The target is Activator of Hsp90 ATPase homologue 1/2-like C-terminal domain-containing protein.

Target sequence: MTDIEIDQFIAREPAAVWRALTEPELLARWWATGDIKPVVGHRFTLDMGSWGQQPCEVLEVEEGRLLSFTFAEGSLDTTITWRLEPEGAGTRLFLRHAGFAADSPALKGMGNGWPALIRRIEPALA

Starting nanobody, numbered sequentially along the chain: DVQLQESGGGLVQAGGSLRLSCAASGSTLSDYVVGWWRQAPGKEREFVARIGLDGTINLADSVKGRFTISIDSAENTLALQMNRLKPEDTAVYYCFAVLLIIYWGQGTQVTVSS

Predicted starting complex, target first:
Amino acid sequence: MTDIEIDQFIAREPAAVWRALTEPELLARWWATGDIKPVVGHRFTLDMGSWGQQPCEVLEVEEGRLLSFTFAEGSLDTTITWRLEPEGAGTRLFLRHAGFAADSPALKGMGNGWPALIRRIEPALA
Amino acid sequence: DVQLQESGGGLVQAGGSLRLSCAASGSTLSDYVVGWWRQAPGKEREFVARIGLDGTINLADSVKGRFTISIDSAENTLALQMNRLKPEDTAVYYCFAVLLIIYWGQGTQVTVSS
Repeated sequence: MTDIEIDQFIAREPAAVWRALTEPELLARWWATGDIKPVVGHRFTLDMGSWGQQPCEVLEVEEGRLLSFTFAEGSLDTTITWRLEPEGAGTRLFLRHAGFAADSPALKGMGNGWPALIRRIEPALA
Repeated sequence: DVQLQESGGGLVQAGGSLRLSCAASGSTLSDYVVGWWRQAPGKEREFVARIGLDGTINLADSVKGRFTISIDSAENTLALQMNRLKPEDTAVYYCFAVLLIIYWGQGTQVTVSS
């Protein structure tokens, strides 16, 4: 497996979770600073702090439901895909972070980090 | 979660050497971008050194030629060898590990007397 796949329930409606993934001010509360926009072909960087600025490009958007973008071109060369499904009054959020080289040291570090990071989304929407 | 603990700080005369160590638990350091920052009294944190995921080393200009950074994979520790120390190197030194989330150690004091 060279992919990370996670899903988590978030006790917020899908529209709110979508904003946390697509609005720079909200994204910065739980993950990183960057000029993200849900527009296919939009290029931006995510400020990963001491790791550095990581280039991204939006690949696919289904408003309110799916956002996919390349992550860390020239370093990891991976793709991040977020998918949202309504679940009761809340949201089931799916993450696929794919395209890691089989021997990539980042696969383990990213796999360790994603669950903790995703848990920050709900508080960031408070 | 990654937990980091620095050691090896202390008082040293100018021109001397110290070796800082950062022990990690909860994860393997080589899976992260790792390095050191420092903070002198009354100043902002200052980048010192890092090792990237591909092993690329970056050092601040102020320490190039004097400091060496390395990982001991067997011991899961990060080291900073500091040679030809100057009074302006006096600071609290913090190790870090980062990918999605940055983890910091508690810091270790280095004091360089003239």

All structures and outcomes here are computed predictions, untested by experiment.

## Step 1: L100F and I102L

If the binder takes on L100F and I102L, its predicted engagement with the target is severely impaired. Its Leu100, in the CDR3 loop, nestles among target Trp31, Met110, Gly113, Trp114 and Leu117, while its Ile102 only grazes target Ser50. The variant has no reliable bound pose. A rigid phenyl ring may fit poorly where leucine sits, but either change could be responsible. The starting sequence remains the working design.

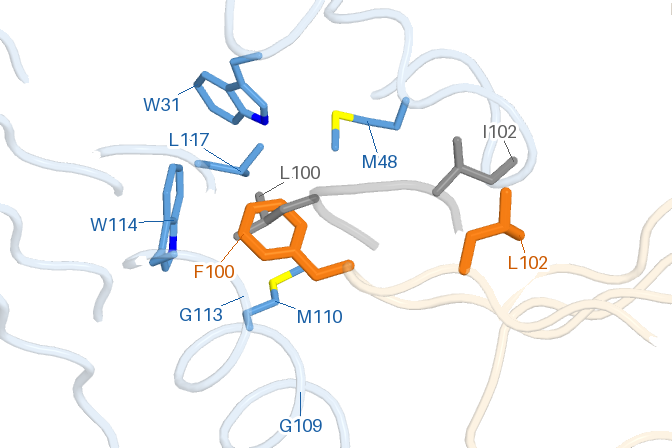
L100F and I102L, with old side chains in gray, new ones in orange and target residues, including Trp31, Met110 and Trp114, in blue. Only one of the repeated predictions is pictured each time, with dashes for its possible hydrogen bonds; only those that persist from model to model count as bonds in the text.

## Step 2: Y32D and F96L

For Y32D with F96L, predicted affinity goes sharply down. The binder's Tyr32 (CDR1) lies against target Gly109, and its Phe96 (CDR3) against target Ser50. Such small residues leave room for a ring to approach the backbone. Removing both rings may cost that close fit, though the variant's placement is too uncertain to tell. Neither change is kept.

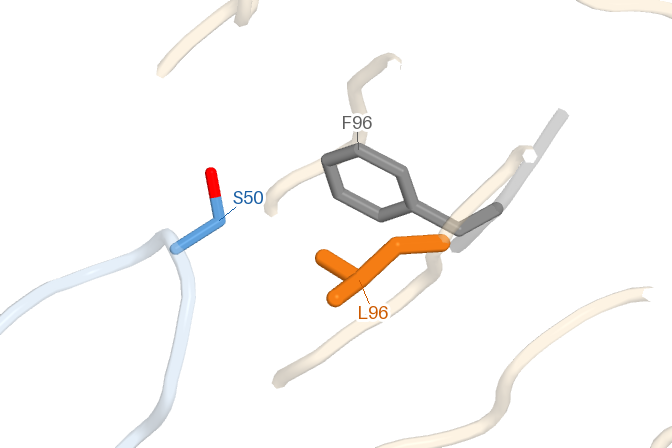
F96L beside target Ser50.

## Step 3: L53S and F96M

L53S with F96M is predicted to make a much worse binder. The binder's Leu53, in CDR2, only brushes target Trp51, Leu76, Pro105 and Ala106. Serine offers this nonpolar patch less still, and methionine replaces the binder's ring beside target Ser50 with a flexible chain. No dependable complex emerges, and both changes are dropped. Two setbacks now involve losing binder Phe96, although neither tests it alone.

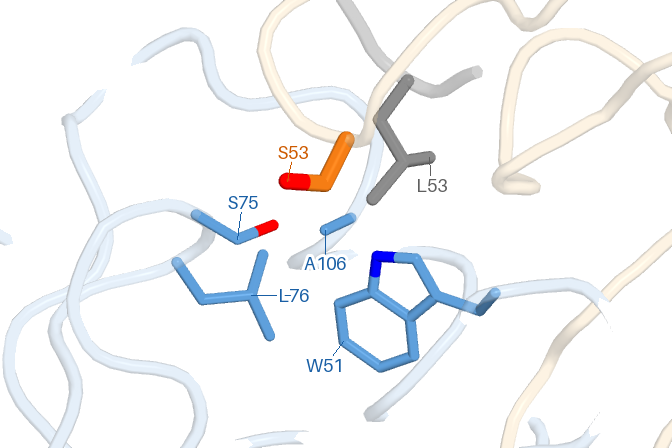
L53S near target Trp51, Leu76 and Ala106.

## Step 4: D31Y and L99A

On this target, D31Y with L99A is a predicted improvement. The binder's Asp31 (CDR1) rests against target Lys108; tyrosine keeps that contact and reaches target Pro105. In CDR3, Ala99 retains target Gly109 and Met110 but gives up the leucine's contacts with Trp51 and Ala106. The binder's Leu100 also loses target Leu117.

The tyrosine may supply useful surface, or the alanine may relieve crowding; this pair cannot separate the two. Both enter the working design.

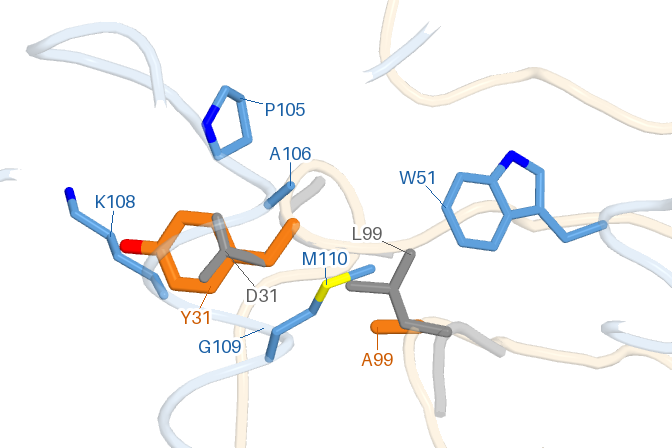
D31Y and L99A with target Trp51, Pro105, Lys108, Gly109 and Met110.

## Step 5: L53E and I101T

The predicted effect of L53E and I101T, judged against the working design, is a large reduction in binding. The binder's Leu53 now rests on target Trp51 and Ala106, and its Ile101 (CDR3) on target Ala116, Leu117 and Arg120. Putting a charge at one patch and a hydroxyl at the other plausibly weakens hydrophobic packing, but the variant cannot be placed with confidence. The pair is set aside.

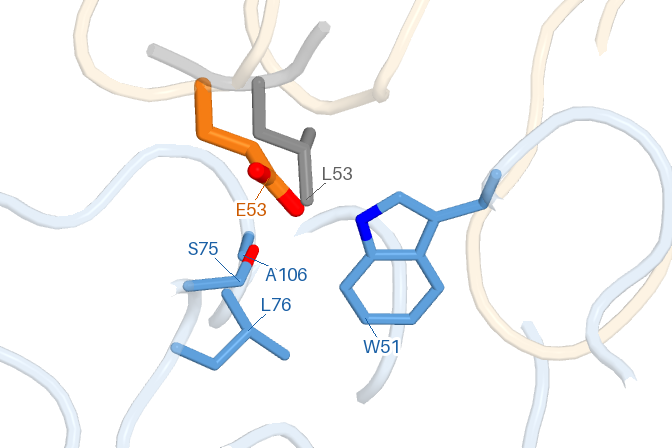
L53E near target Trp51, Leu76 and Ala106.

## Step 6: L100R and I101R

Should the binder acquire L100R and I101R, its engagement is expected to suffer badly. The two original side chains cover a largely nonpolar surface that includes target Met110, Trp114 and Leu117. Arginine is costly to bury, and at binder position 101 it could also be repelled by target Arg120. No credible pose supports either explanation directly, and the working design stands.

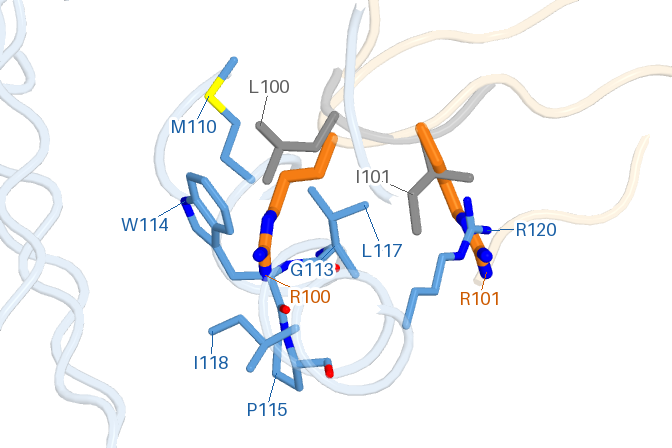
L100R and I101R laid onto the earlier design's pose, near target Trp114, Leu117 and Arg120.

## Step 7: V33F

With V33F alone, predicted affinity goes down. The binder's CDR1 residue 33 touches target Trp51 as either valine or phenylalanine, so the larger ring gains no new partner. Meanwhile, binder Leu100 loses its contact with target Trp31. The extra bulk may shift the binder enough to disturb packing elsewhere. Valine stays.

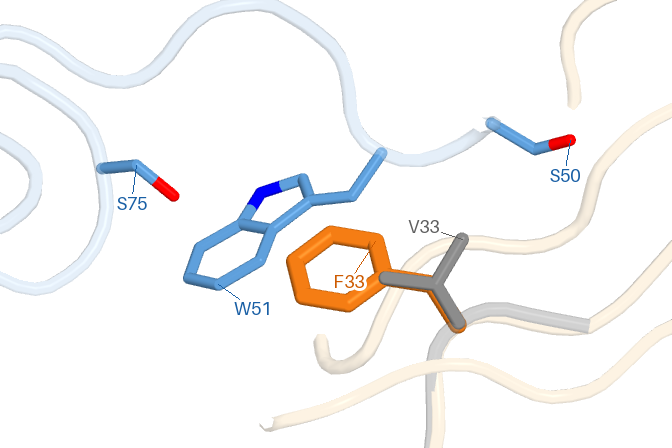
V33F beside target Ser50 and Trp51.

## Step 8: L100D and I101N

L100D with I101N is expected to give a far weaker binder. These side chains are close in size to the binder's original leucine and isoleucine, but must shed bound water to sit against target Trp114 or Leu117. No convincing bound arrangement is found, and both are discarded. Together with step 6, this suggests that the pair of positions tolerates neither sign of charge.

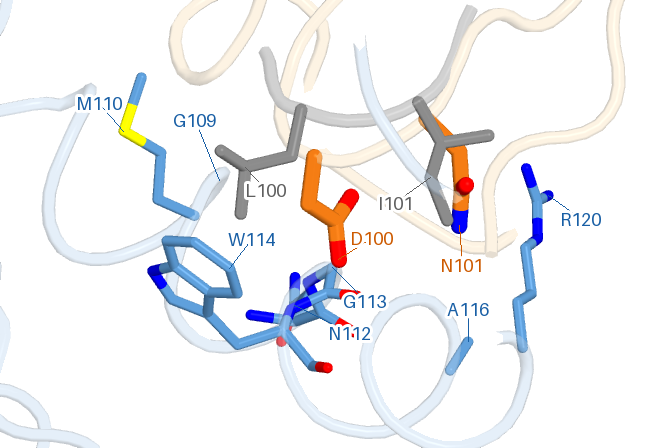
L100D and I101N laid onto the earlier design's pose, near target Met110, Trp114 and Arg120.

## Step 9: L53E and V98Y

L53E with V98Y amounts to a severe predicted impairment. Glutamate again replaces the binder's leucine beside target Trp51 and Ala106, while tyrosine replaces the compact CDR3 valine against target Ser50 and Trp51. The variant's position on the target is unresolved. Buried charge or crowding could explain the loss, and neither change is carried forward.

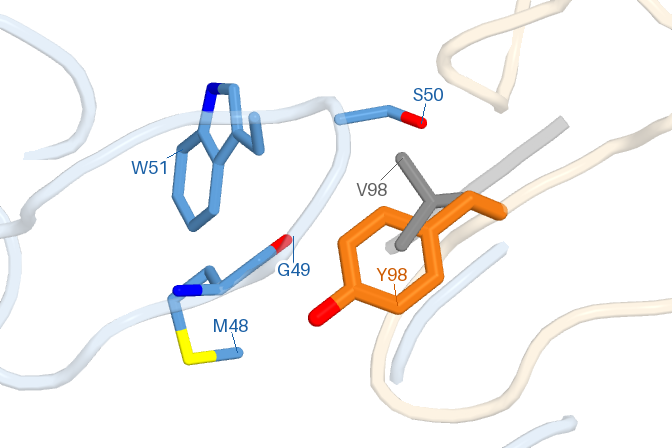
V98Y near target Gly49, Ser50 and Trp51.

## Step 10: L53F and N58T

The computed effect of L53F and N58T on binding is a large improvement. Where the binder's Leu53 reaches target Trp51 and Ala106, Phe53 also reaches Leu76 and Met110. Its broad ring appears to fill this hydrophobic patch more completely. Binder residue 58, also in CDR2, makes no lasting target contact before or after. The contacts thus point toward phenylalanine, but an indirect contribution from threonine cannot be excluded. Both join the working design.

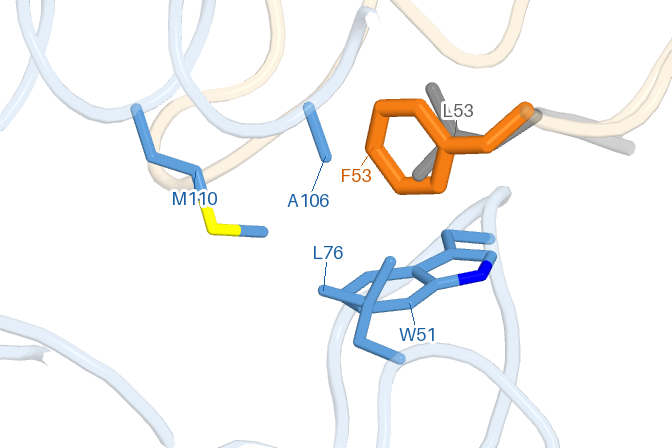
L53F among target Trp51, Leu76, Ala106 and Met110.

## Step 11: V33P and F53L

If the binder takes on V33P and F53L, its modelled engagement is greatly impaired. Leucine reverses the ring substitution just made, and proline, replacing the valine against target Trp51, restricts the binder's backbone and removes an amide hydrogen. No trustworthy pose results. Earlier designs do adopt a pose with Leu53, so the proline may add harm of its own. Both changes are rejected.

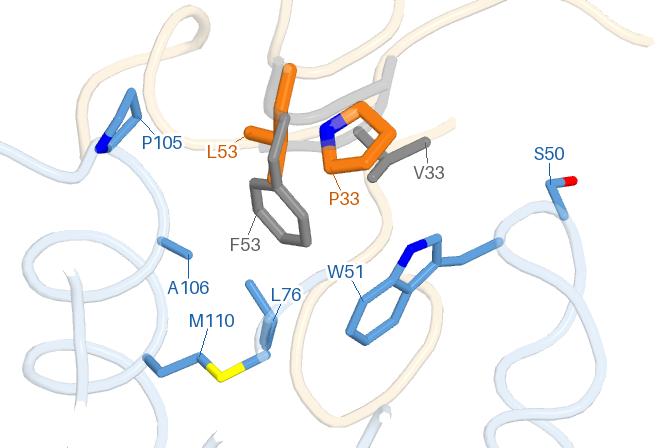
V33P and F53L with target Trp51, Leu76, Ala106 and Met110.

## Step 12: A99M

For A99M, predicted affinity drops steeply. The binder's Ala99 sits against target Gly109 and Met110. Methionine keeps Met110 and reaches Trp51 and Ala106, but loses Gly109. Binder Tyr32 also comes off target Gly109, and binder Phe53 off target Met110.

The long side chain seems to compete with its neighbors for space, so its new contacts come at their expense. That reading also fits step 4, where shortening this residue accompanies a gain. Alanine is retained.

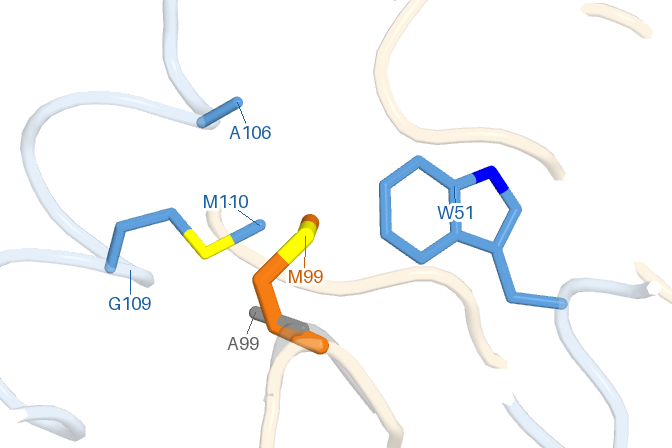
A99M among target Trp51, Ala106, Gly109 and Met110.

## Step 13: I102Q

I102Q is predicted to make a better binder. The CDR3 isoleucine hardly meets target Ser50, whereas glutamine lies against it and hydrogen-bonds to both its side chain and its backbone. The binder's Arg50 also regains a hydrogen bond to that backbone. An amide can donate and accept hydrogen bonds, which probably suits this polar loop better than hydrocarbon does. Gln102 becomes part of the working design.

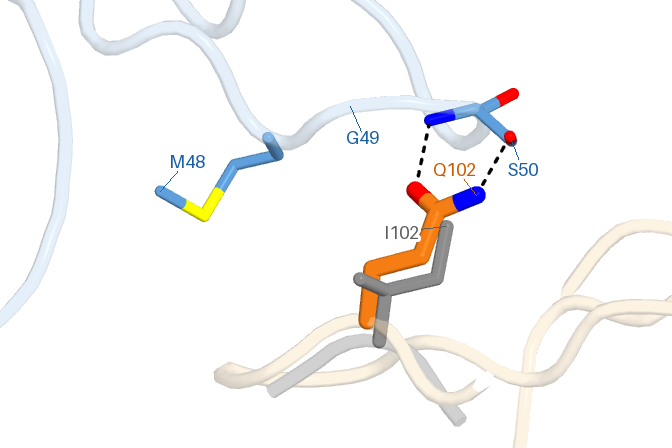
I102Q beside target Met48, Gly49 and Ser50.

## Step 14: I101V

I101V comes out as a probable wash in the predictions. Valine, one carbon shorter, only skims target Leu117 and Arg120, which the binder's isoleucine contacts firmly. Binder Ala99 also loses target Gly109. These losses carry little apparent cost, suggesting some freedom in size while residue 101 remains nonpolar. With nothing gained, isoleucine stays.

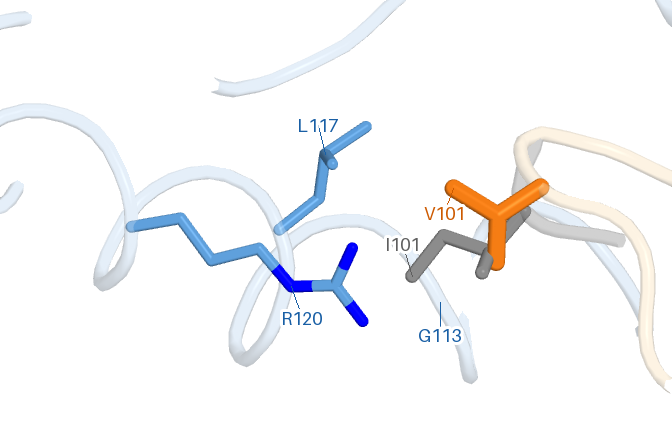
I101V near target Gly113, Leu117 and Arg120.

## Step 15: S27T

Judged against the working design, the predicted effect of S27T is about neutral. The binder's Ser27, in CDR1, hydrogen-bonds to target Asn112; threonine makes only glancing contact despite keeping a hydroxyl. Binder Ala99 again slips off target Gly109. The hydrogen bond may be worth little because water can satisfy the same groups. Serine remains.

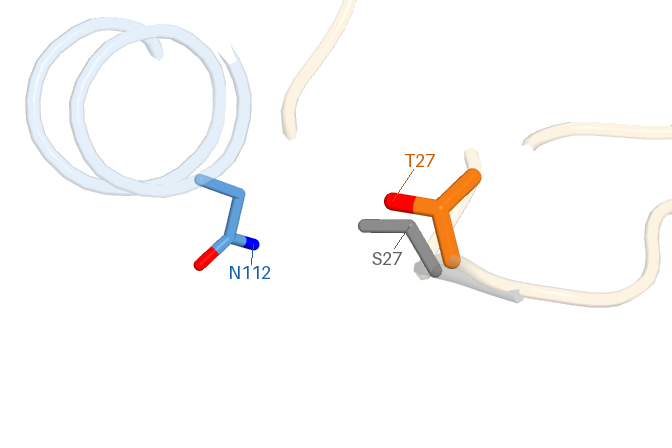
S27T beside target Asn112.

## Step 16: F53W and V98A

With F53W and V98A in the binder, engagement is expected to weaken. Tryptophan keeps the phenylalanine's partners and adds target Pro105, which binder Tyr31 also reaches. Alanine, however, largely withdraws from target Ser50 and Trp51. Binder Arg50 loses its hydrogen bond to the target Ser50 backbone, and binder Ala99 loses target Gly109. A gap left by valine could outweigh the added contacts, or the larger ring could displace the binder. Neither change is adopted.

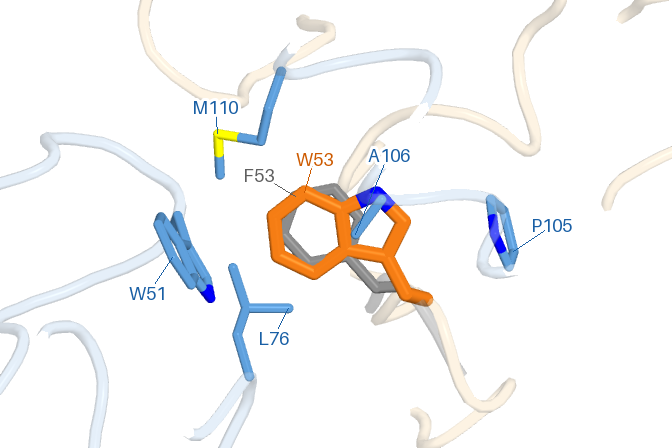
F53W among target Trp51, Leu76, Pro105, Ala106 and Met110.

## Step 17: Y31L and Q102D

For Y31L with Q102D, computed affinity falls. The binder's Leu31 keeps target Lys108 and adds Pro105, while its Asp102 preserves the hydrogen bonds to target Ser50 and adds contact with Gly49. The losses lie elsewhere: binder Tyr32 and Ala99 leave target Gly109, and binder Ile101 leaves target Leu117. The shorter, charged aspartate or the missing ring might alter how the binder sits, but the local contacts do not explain the decline. The working design is unchanged.

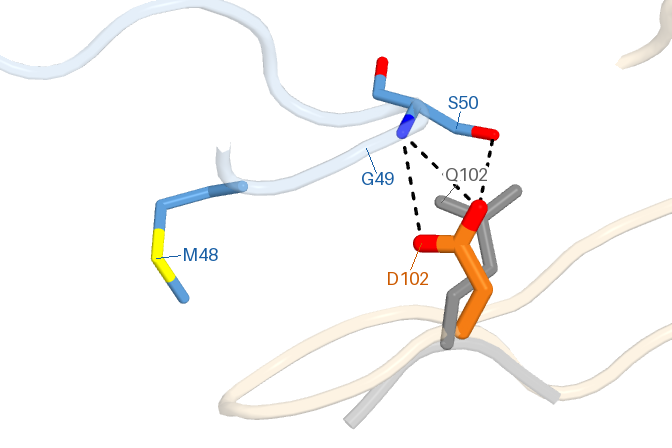
Q102D beside target Met48, Gly49 and Ser50.

## Step 18: V33W and L100W

V33W with L100W is predicted to make a far poorer binder. Its Trp33 still contacts only target Trp51. Its Trp100 keeps the leucine's packing partners, extends to target Met48, Phe71 and His97, and hydrogen-bonds to the target Met110 backbone, but the backbone bond to target Trp31 disappears.

Binder Tyr31 and Phe53 gain target Pro105, yet Phe53 loses target Met110 and binder Val98 loses target Ser50 and Trp51. The bulky rings may pry the surrounding interface apart, echoing V33F. Both are discarded.

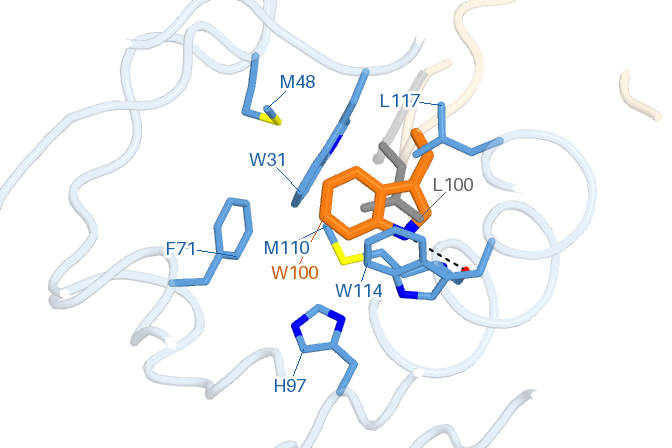
L100W among target Trp31, Met48, Phe71, His97, Met110 and Trp114.

## Step 19: Y31W and F96Y

On this target, Y31W with F96Y is predicted to be roughly a wash. The binder's Trp31 keeps target Lys108 and adds Gly109, while its Tyr96 rests on target Ser50 as phenylalanine does. Both positions stay aromatic, which may explain the tolerance, although opposing effects could cancel. Neither change is taken up.

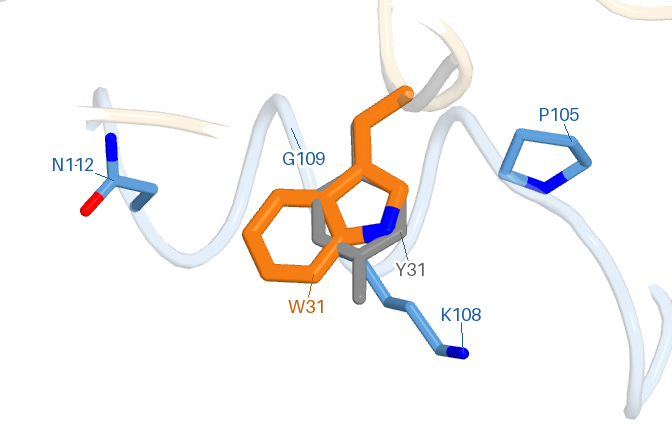
Y31W near target Pro105, Lys108, Gly109 and Asn112.

## The final design

The best design overall is the one from step 13, carrying D31Y, L53F, N58T, L99A and I102Q. It has a confidently modelled interface and is predicted to bind far better than the starting nanobody.

Final sequence: DVQLQESGGGLVQAGGSLRLSCAASGSTLSYYVVGWWRQAPGKEREFVARIGFDGTITLADSVKGRFTISIDSAENTLALQMNRLKPEDTAVYYCFAVALIQYWGQGTQVTVSS

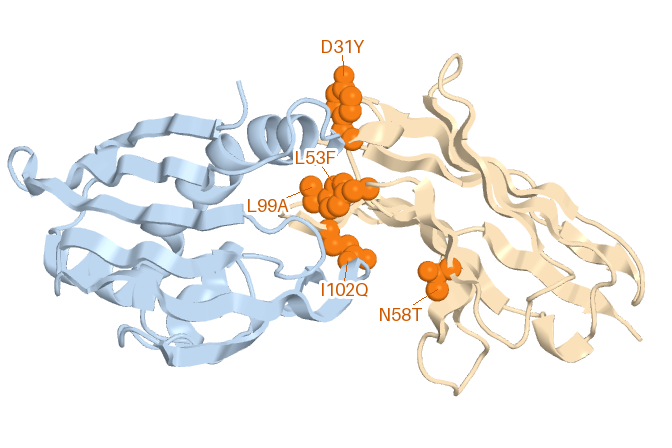
The final complex, with the target in pale blue, the binder in pale orange and side chains that differ from the start as orange spheres.

## What this target wants

The predictions favor hydrophobic side chains of well-matched size. Binder Leu100 sits among target Trp31, Met110, Gly113, Trp114 and Leu117, with isoleucine or valine at 101 beside target Leu117 and Arg120. Phenylalanine at binder position 53 bridges target Trp51, Leu76, Ala106 and Met110. Nearby, compact binder residues are preferred: alanine at 99 and valine at 33 and 98.

At the target's Ser50 loop, the models favor hydrogen bonding from binder Gln102, alongside Trp37 and Arg50, with an aromatic residue at 96. Rings at binder positions 31 and 32 appear to suit target Lys108 and Gly109, while the hydrogen bond from binder Ser27 looks dispensable.

The predictions argue most directly against extra bulk at binder positions 33 and 99. They also disfavor polar or charged residues at 53, 100 and 101, and large rings at 98 and 100, although that evidence comes from paired changes. Added contacts are a poor guide when they displace those the binder already makes.